A minibinder for bacterial acyl carrier protein

The target was bacterial acyl carrier protein: MTTPALSKAEVYEQLKQVLVDEFGLPADQLGPEAHLVKDLDLDSIDWIDMAVALEVKTGQELKQQELASIRTIQDVVDVIHRKLQPGQP

The starting binder was: SYPREIAREALRRLIDRVRASDEEFSLSEVERMAREIAERVIAEADRERPVSEADREKVRELALRFARKLHENFGFFKEKFFPN

This is the structural model for those sequences.
Amino acid sequence: MTTPALSKAEVYEQLKQVLVDEFGLPADQLGPEAHLVKDLDLDSIDWIDMAVALEVKTGQELKQQELASIRTIQDVVDVIHRKLQPGQP
Amino acid sequence: SYPREIAREALRRLIDRVRASDEEFSLSEVERMAREIAERVIAEADRERPVSEADREKVRELALRFARKLHENFGFFKEKFFPN
């Protein structure tokens, strides 16, 4: 049984859908360089909400070190993509 | 969604309580506080707009997930969002 891993582009599209559907963010503001706090105005509650939503969706724990590295949409994409790759911790 | 809005309010109150205290809380204490706050917020929300039993269970589950994530990451979270 073979299931291809999601590409970064596929992860990005799914992330955008979550942010639109669950967080009410405008799709046209969700470019990869958009800063979650400075550009999209995510607050402390949004951050935890997003972290939990991503864990539920991926089935993978987002560790403190990984969460600390996230600033932009692309950072989230990179973390999720890395966690979904075969053989990655 | 309505249960997520309720759970987010419970999280807001939990954050405020943890921040207001000089005490460092254990995971079980944070979970207990989260459960207590969630039931209060559910009851308040229910008076404004009925909260189905399915939605109440979603709130309880989310509130605990939020509490655990907050506890695991409180040092980082505090520095990121509440600097000195």

All structures and binding outcomes described here were computed, and none was measured in an experiment.

The first mutant carried R8→M in helix 1 of the binder, where arginine had rested against target I45 and formed salt bridges with D46 and D49. When it was introduced, the prediction was much looser binding than for the starting design. Methionine touched only target D49, and the loss of charge pairing probably explained the drop.

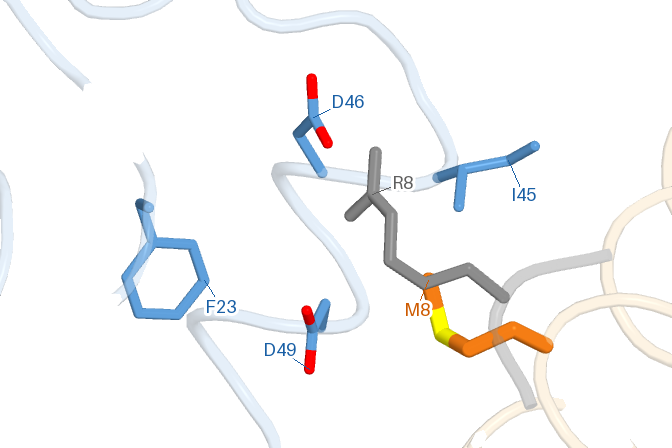
Binder R8→M beside target I45, D46 and D49, with the old side chain gray, the new one orange and target residues blue. Here and below, any dashes link polar atoms that lie close in one sampled model; the text follows the consensus of the predictions, so the two can differ.

The next mutant combined R4→V and R8→H. Binder R4, also in helix 1, had paired with target E22 and D49 and hydrogen-bonded to the E22 backbone. Predicted binding went down sharply. Valine made no lasting contact, while histidine touched target I45 and hydrogen-bonded to D49. Both positions lost their salt bridges, but this mutant alone could not apportion the cost.

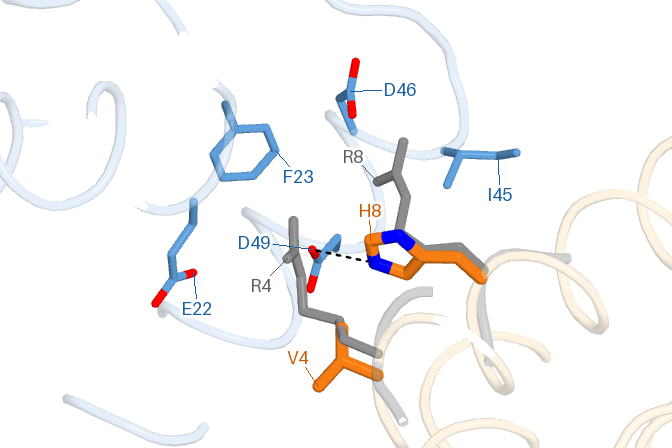
Binder R4→V and R8→H beside target E22, I45, D46 and D49.

R8→H was then tried alone, again replacing the partner of target D46 and D49. In silico, affinity declined relative to the running best, still the starting design. Histidine's contact with target I45 and hydrogen bond to D49 perhaps explained why it cost less than methionine. The steeper fall of the double mutant suggested that binder R4 mattered too.

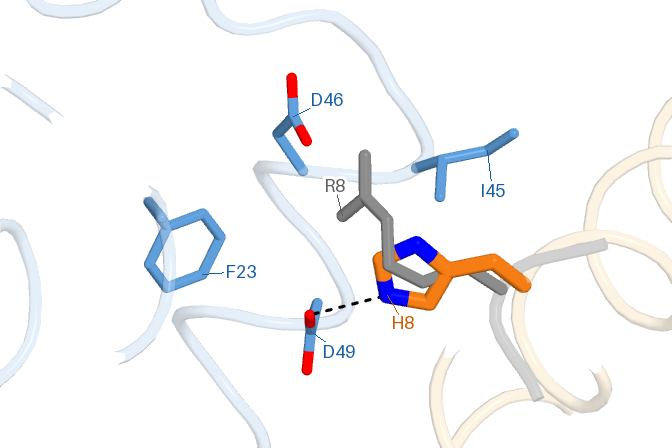
Binder R8→H beside target I45, D46 and D49.

F76→R altered a binder loop residue that had lain against target W47, L67 and A68. The mutation compromised predicted affinity. Arginine only grazed target Q64, and new contacts from binder P83 apparently did not compensate for uncovering this hydrophobic patch.

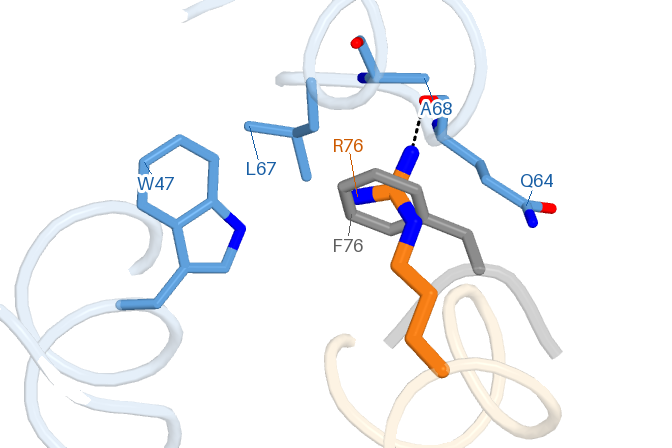
Binder F76→R beside target W47, Q64, L67 and A68.

F66→I replaced a ring in binder helix 3 that had covered target I48, D49 and V52. With it installed, the binder proved far inferior in the model. Isoleucine scarcely reached target I48 and V52, and binder L70 also lost touch with I48. Hydrophobicity alone seemed insufficient without the ring's reach and broad face.

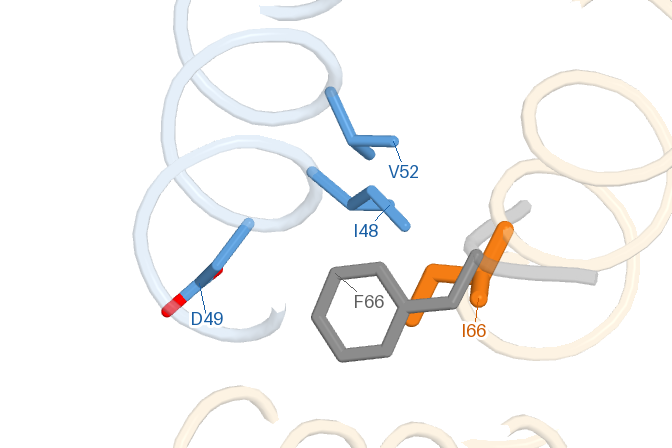
Binder F66→I beside target I48, D49 and V52.

F66→Y changed the same ring, together with N73→A at a helix 3 position touching target Q64. Introducing the pair gave tighter predicted binding, and this mutant became the running best. Tyrosine kept the ring's contacts and added a hydrogen bond to target D49. Alanine still touched target Q64, whose backbone gained a hydrogen bond with binder E72. The added hydroxyl was a plausible contributor, but neither mutation was tested alone.

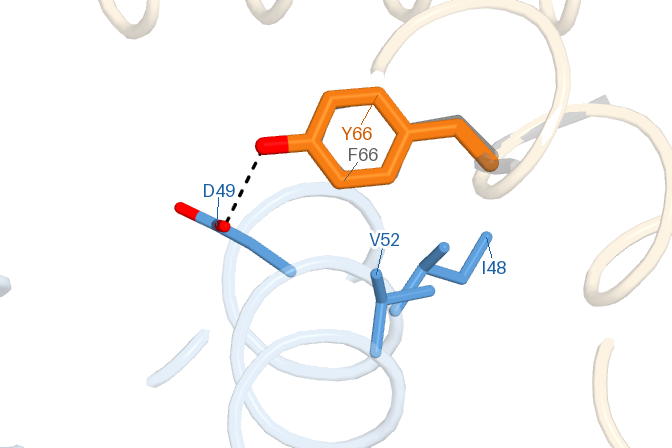
Binder F66→Y beside target I48, D49 and V52.

L70→E and F81→Q came together. Binder L70, in helix 3, had touched target I48, while F81, in helix 4, had met target V37, D43, S44 and W47. Modelled binding went down. Glutamate remained against target I48, and glutamine found no stable partner. A charge beside a nonpolar residue, the missing ring, or both could have been responsible.

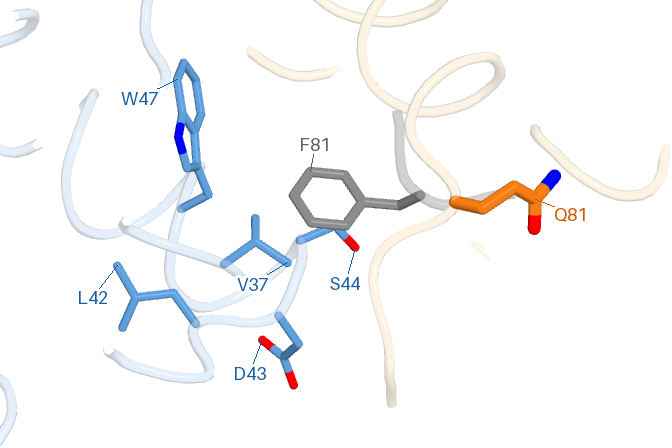
Binder F81→Q beside target V37, D43, S44 and W47.

R12→D reversed the charge of a binder helix 1 residue that had leaned on target I45. Computed affinity declined relative to the running best. Aspartate still touched I45, but binder R8 no longer did. An added negative charge probably suited this region poorly, given target D46 and D49.

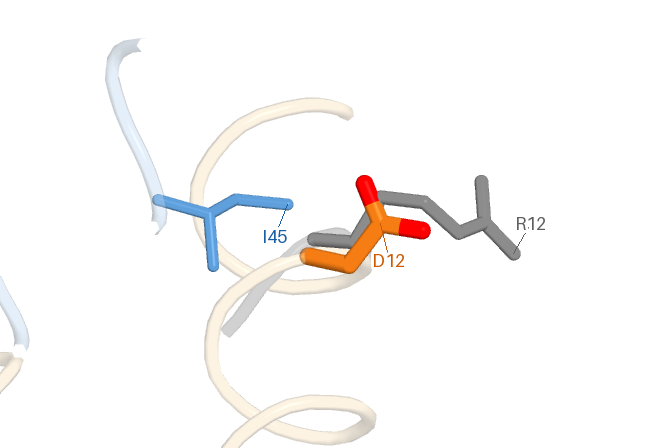
Binder R12→D beside target I45.

E72→Q neutralized a binder helix 3 residue that had sat near the like charge of target E61 and hydrogen-bonded to the Q64 backbone. The mutation left predicted affinity about the same and was not kept. Glutamine hydrogen-bonded to target E61 and the L62 backbone, but binder A73 and K80 lost contacts, so gains and losses may have cancelled.

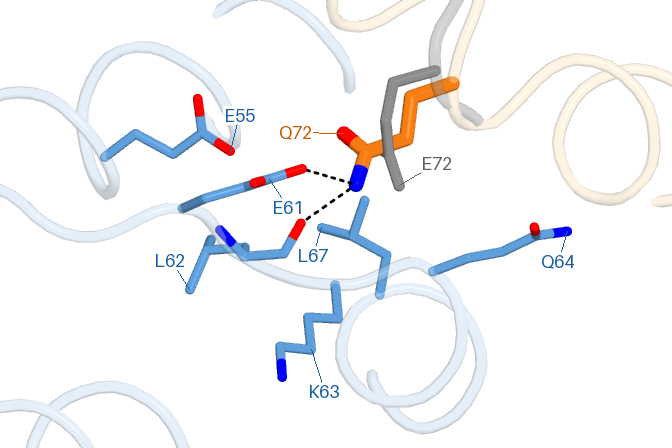
Binder E72→Q beside target E61, L62 and Q64.

R65→F and F74→N were paired in binder helix 3, where the arginine had lain across target V52 and V56 and the phenylalanine had just brushed Q64. With both installed, the binder was predicted to be inferior. The new ring reached only target V52, and asparagine made no persistent contact. The cost could not be assigned to either mutation.

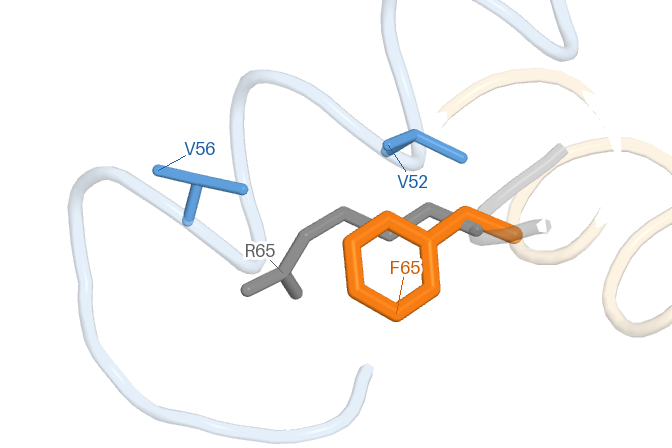
Binder R65→F beside target V52 and V56.

K80→Y replaced a lysine in binder helix 4 that had rested on target W47. Its introduction produced tighter modelled binding, and it joined Y66 and A73 in the running best. Tyrosine lay against target V37 and R71 instead. Its ring probably offered a better surface for the valine and the long arginine side chain.

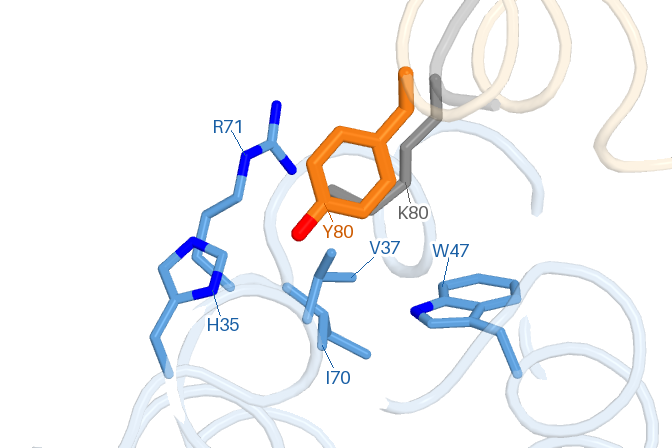
Binder K80→Y beside target V37, W47 and R71.

R65→A shortened the binder side chain spanning target V52 and V56. Predicted binding stayed put, and the mutation was not carried forward. Alanine retained only the contact with V52, suggesting that neither the charge nor the reach to V56 was essential.

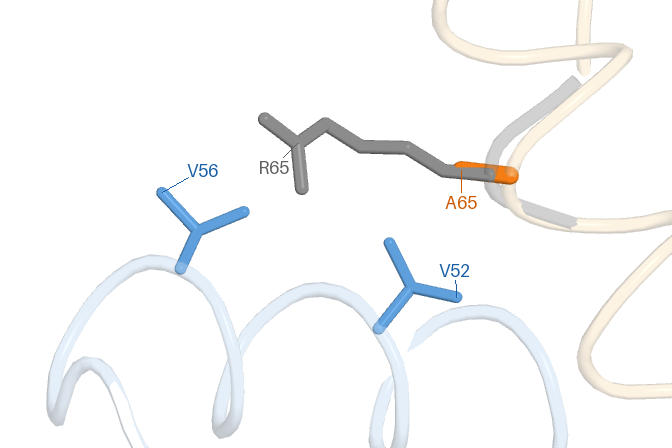
Binder R65→A beside target V52 and V56.

R8→K and R65→M together altered the binder's partners for target I45, D46 and D49 and for V52 and V56, respectively. In silico, affinity was on par with the running best, which stayed unchanged. Lysine kept target I45 and the salt bridge to D46, while methionine touched V52. Set beside the earlier mutants at binder position 8, this pointed to positive charge as the important feature there.

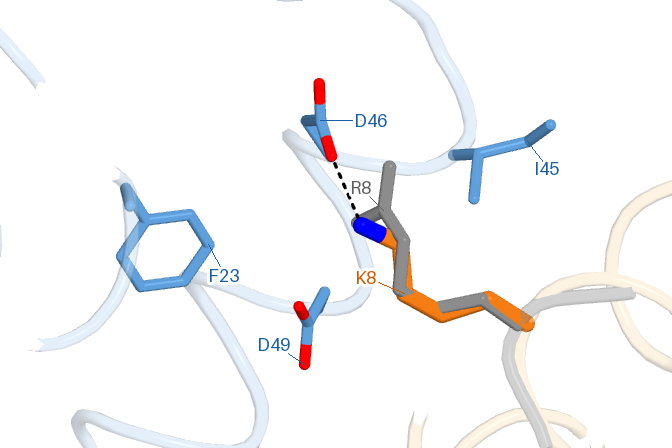
Binder R8→K beside target I45, D46 and D49.

F77→L removed a ring in binder helix 4 that had contacted target S44, W47 and I48. The mutation spared predicted affinity but was not adopted. Leucine still met W47 and I48, so a smaller hydrophobic side chain appeared sufficient.

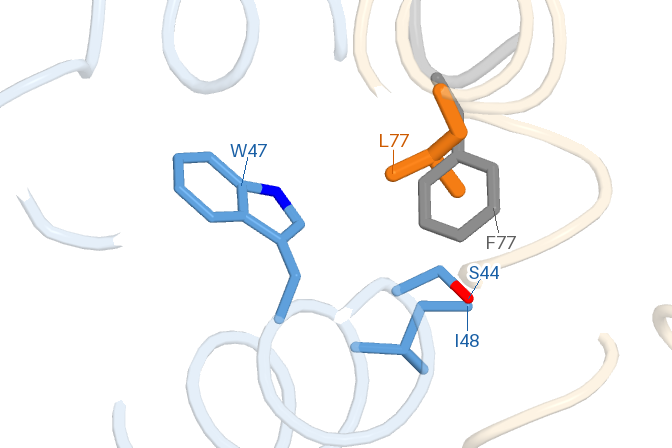
Binder F77→L beside target S44, W47 and I48.

K69→V replaced a lysine in binder helix 3 that had touched target I48, A51 and V52, paired with E55 and hydrogen-bonded to the L62 backbone. With valine installed, the binder proved superior in the model and became the running best. Valine nestled against target I48, V52 and L67, while binder R68 formed salt bridges with target E55 and E61. Binder E72 also no longer sat close to target E61. Better nonpolar packing or the rearranged charges could have accounted for the gain.

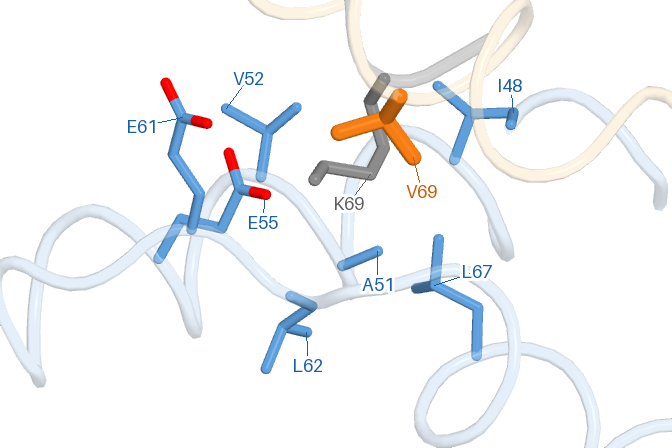
Binder K69→V beside target I48, V52, E55 and L67.

R68→A removed that neighboring binder arginine, which had paired with target E55 and E61 and hydrogen-bonded to the L62 backbone. When it was introduced, predicted binding held steady, and the running best was retained. Alanine made no lasting contact, so those salt bridges appeared dispensable and were unlikely to be the main reason K69→V had helped.

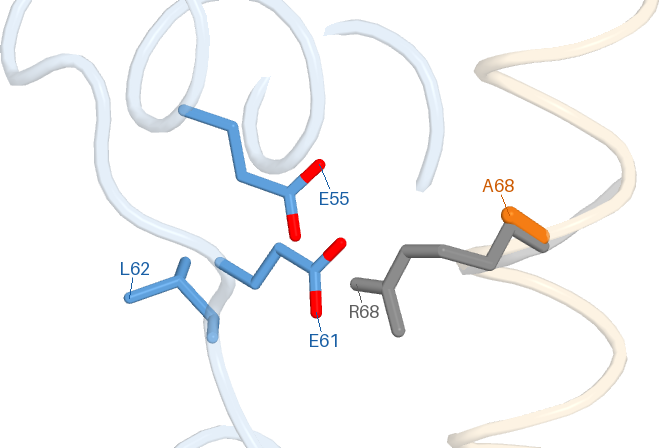
Binder R68→A beside target E55, E61 and L62.

The best design overall carried F66→Y, K69→V, N73→A and K80→Y. It was predicted to bind far better than the starting design, with a confidently modelled interface.

Its sequence was: SYPREIAREALRRLIDRVRASDEEFSLSEVERMAREIAERVIAEADRERPVSEADREKVRELALRYARVLHEAFGFFKEYFFPN

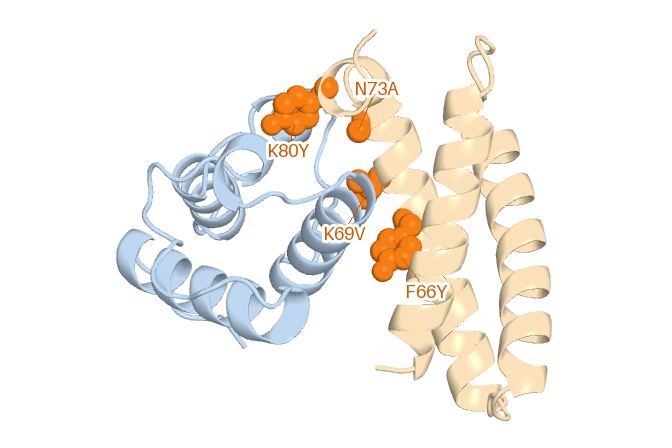
The whole final complex, with the target pale blue, the binder pale orange and side chains that differ from the start as orange spheres.

The predictions favored a binder that met the target's acidic E22, D46 and D49 with positive charge and covered the adjoining hydrophobic surface. In binder helix 1, this meant arginine at position 4, arginine or lysine at 8, and no aspartate at 12. Over target I48 and V52, they favored an aromatic ring at binder position 66, best as tyrosine accompanied by A73, and a compact nonpolar residue at 69. They also favored binder F76 against target W47, L67 and A68, and binder Y80 against target V37 and R71. Binder L70 and F81 seemed worth preserving, although they were only changed together.

Binder positions 65, 68, 72 and 77 each tolerated at least one replacement. The changes to avoid, according to the predictions, were removing positive charge from helix 1, exchanging the ring at 66 for a shorter branched side chain, and putting a charged residue in place of the ring at 76.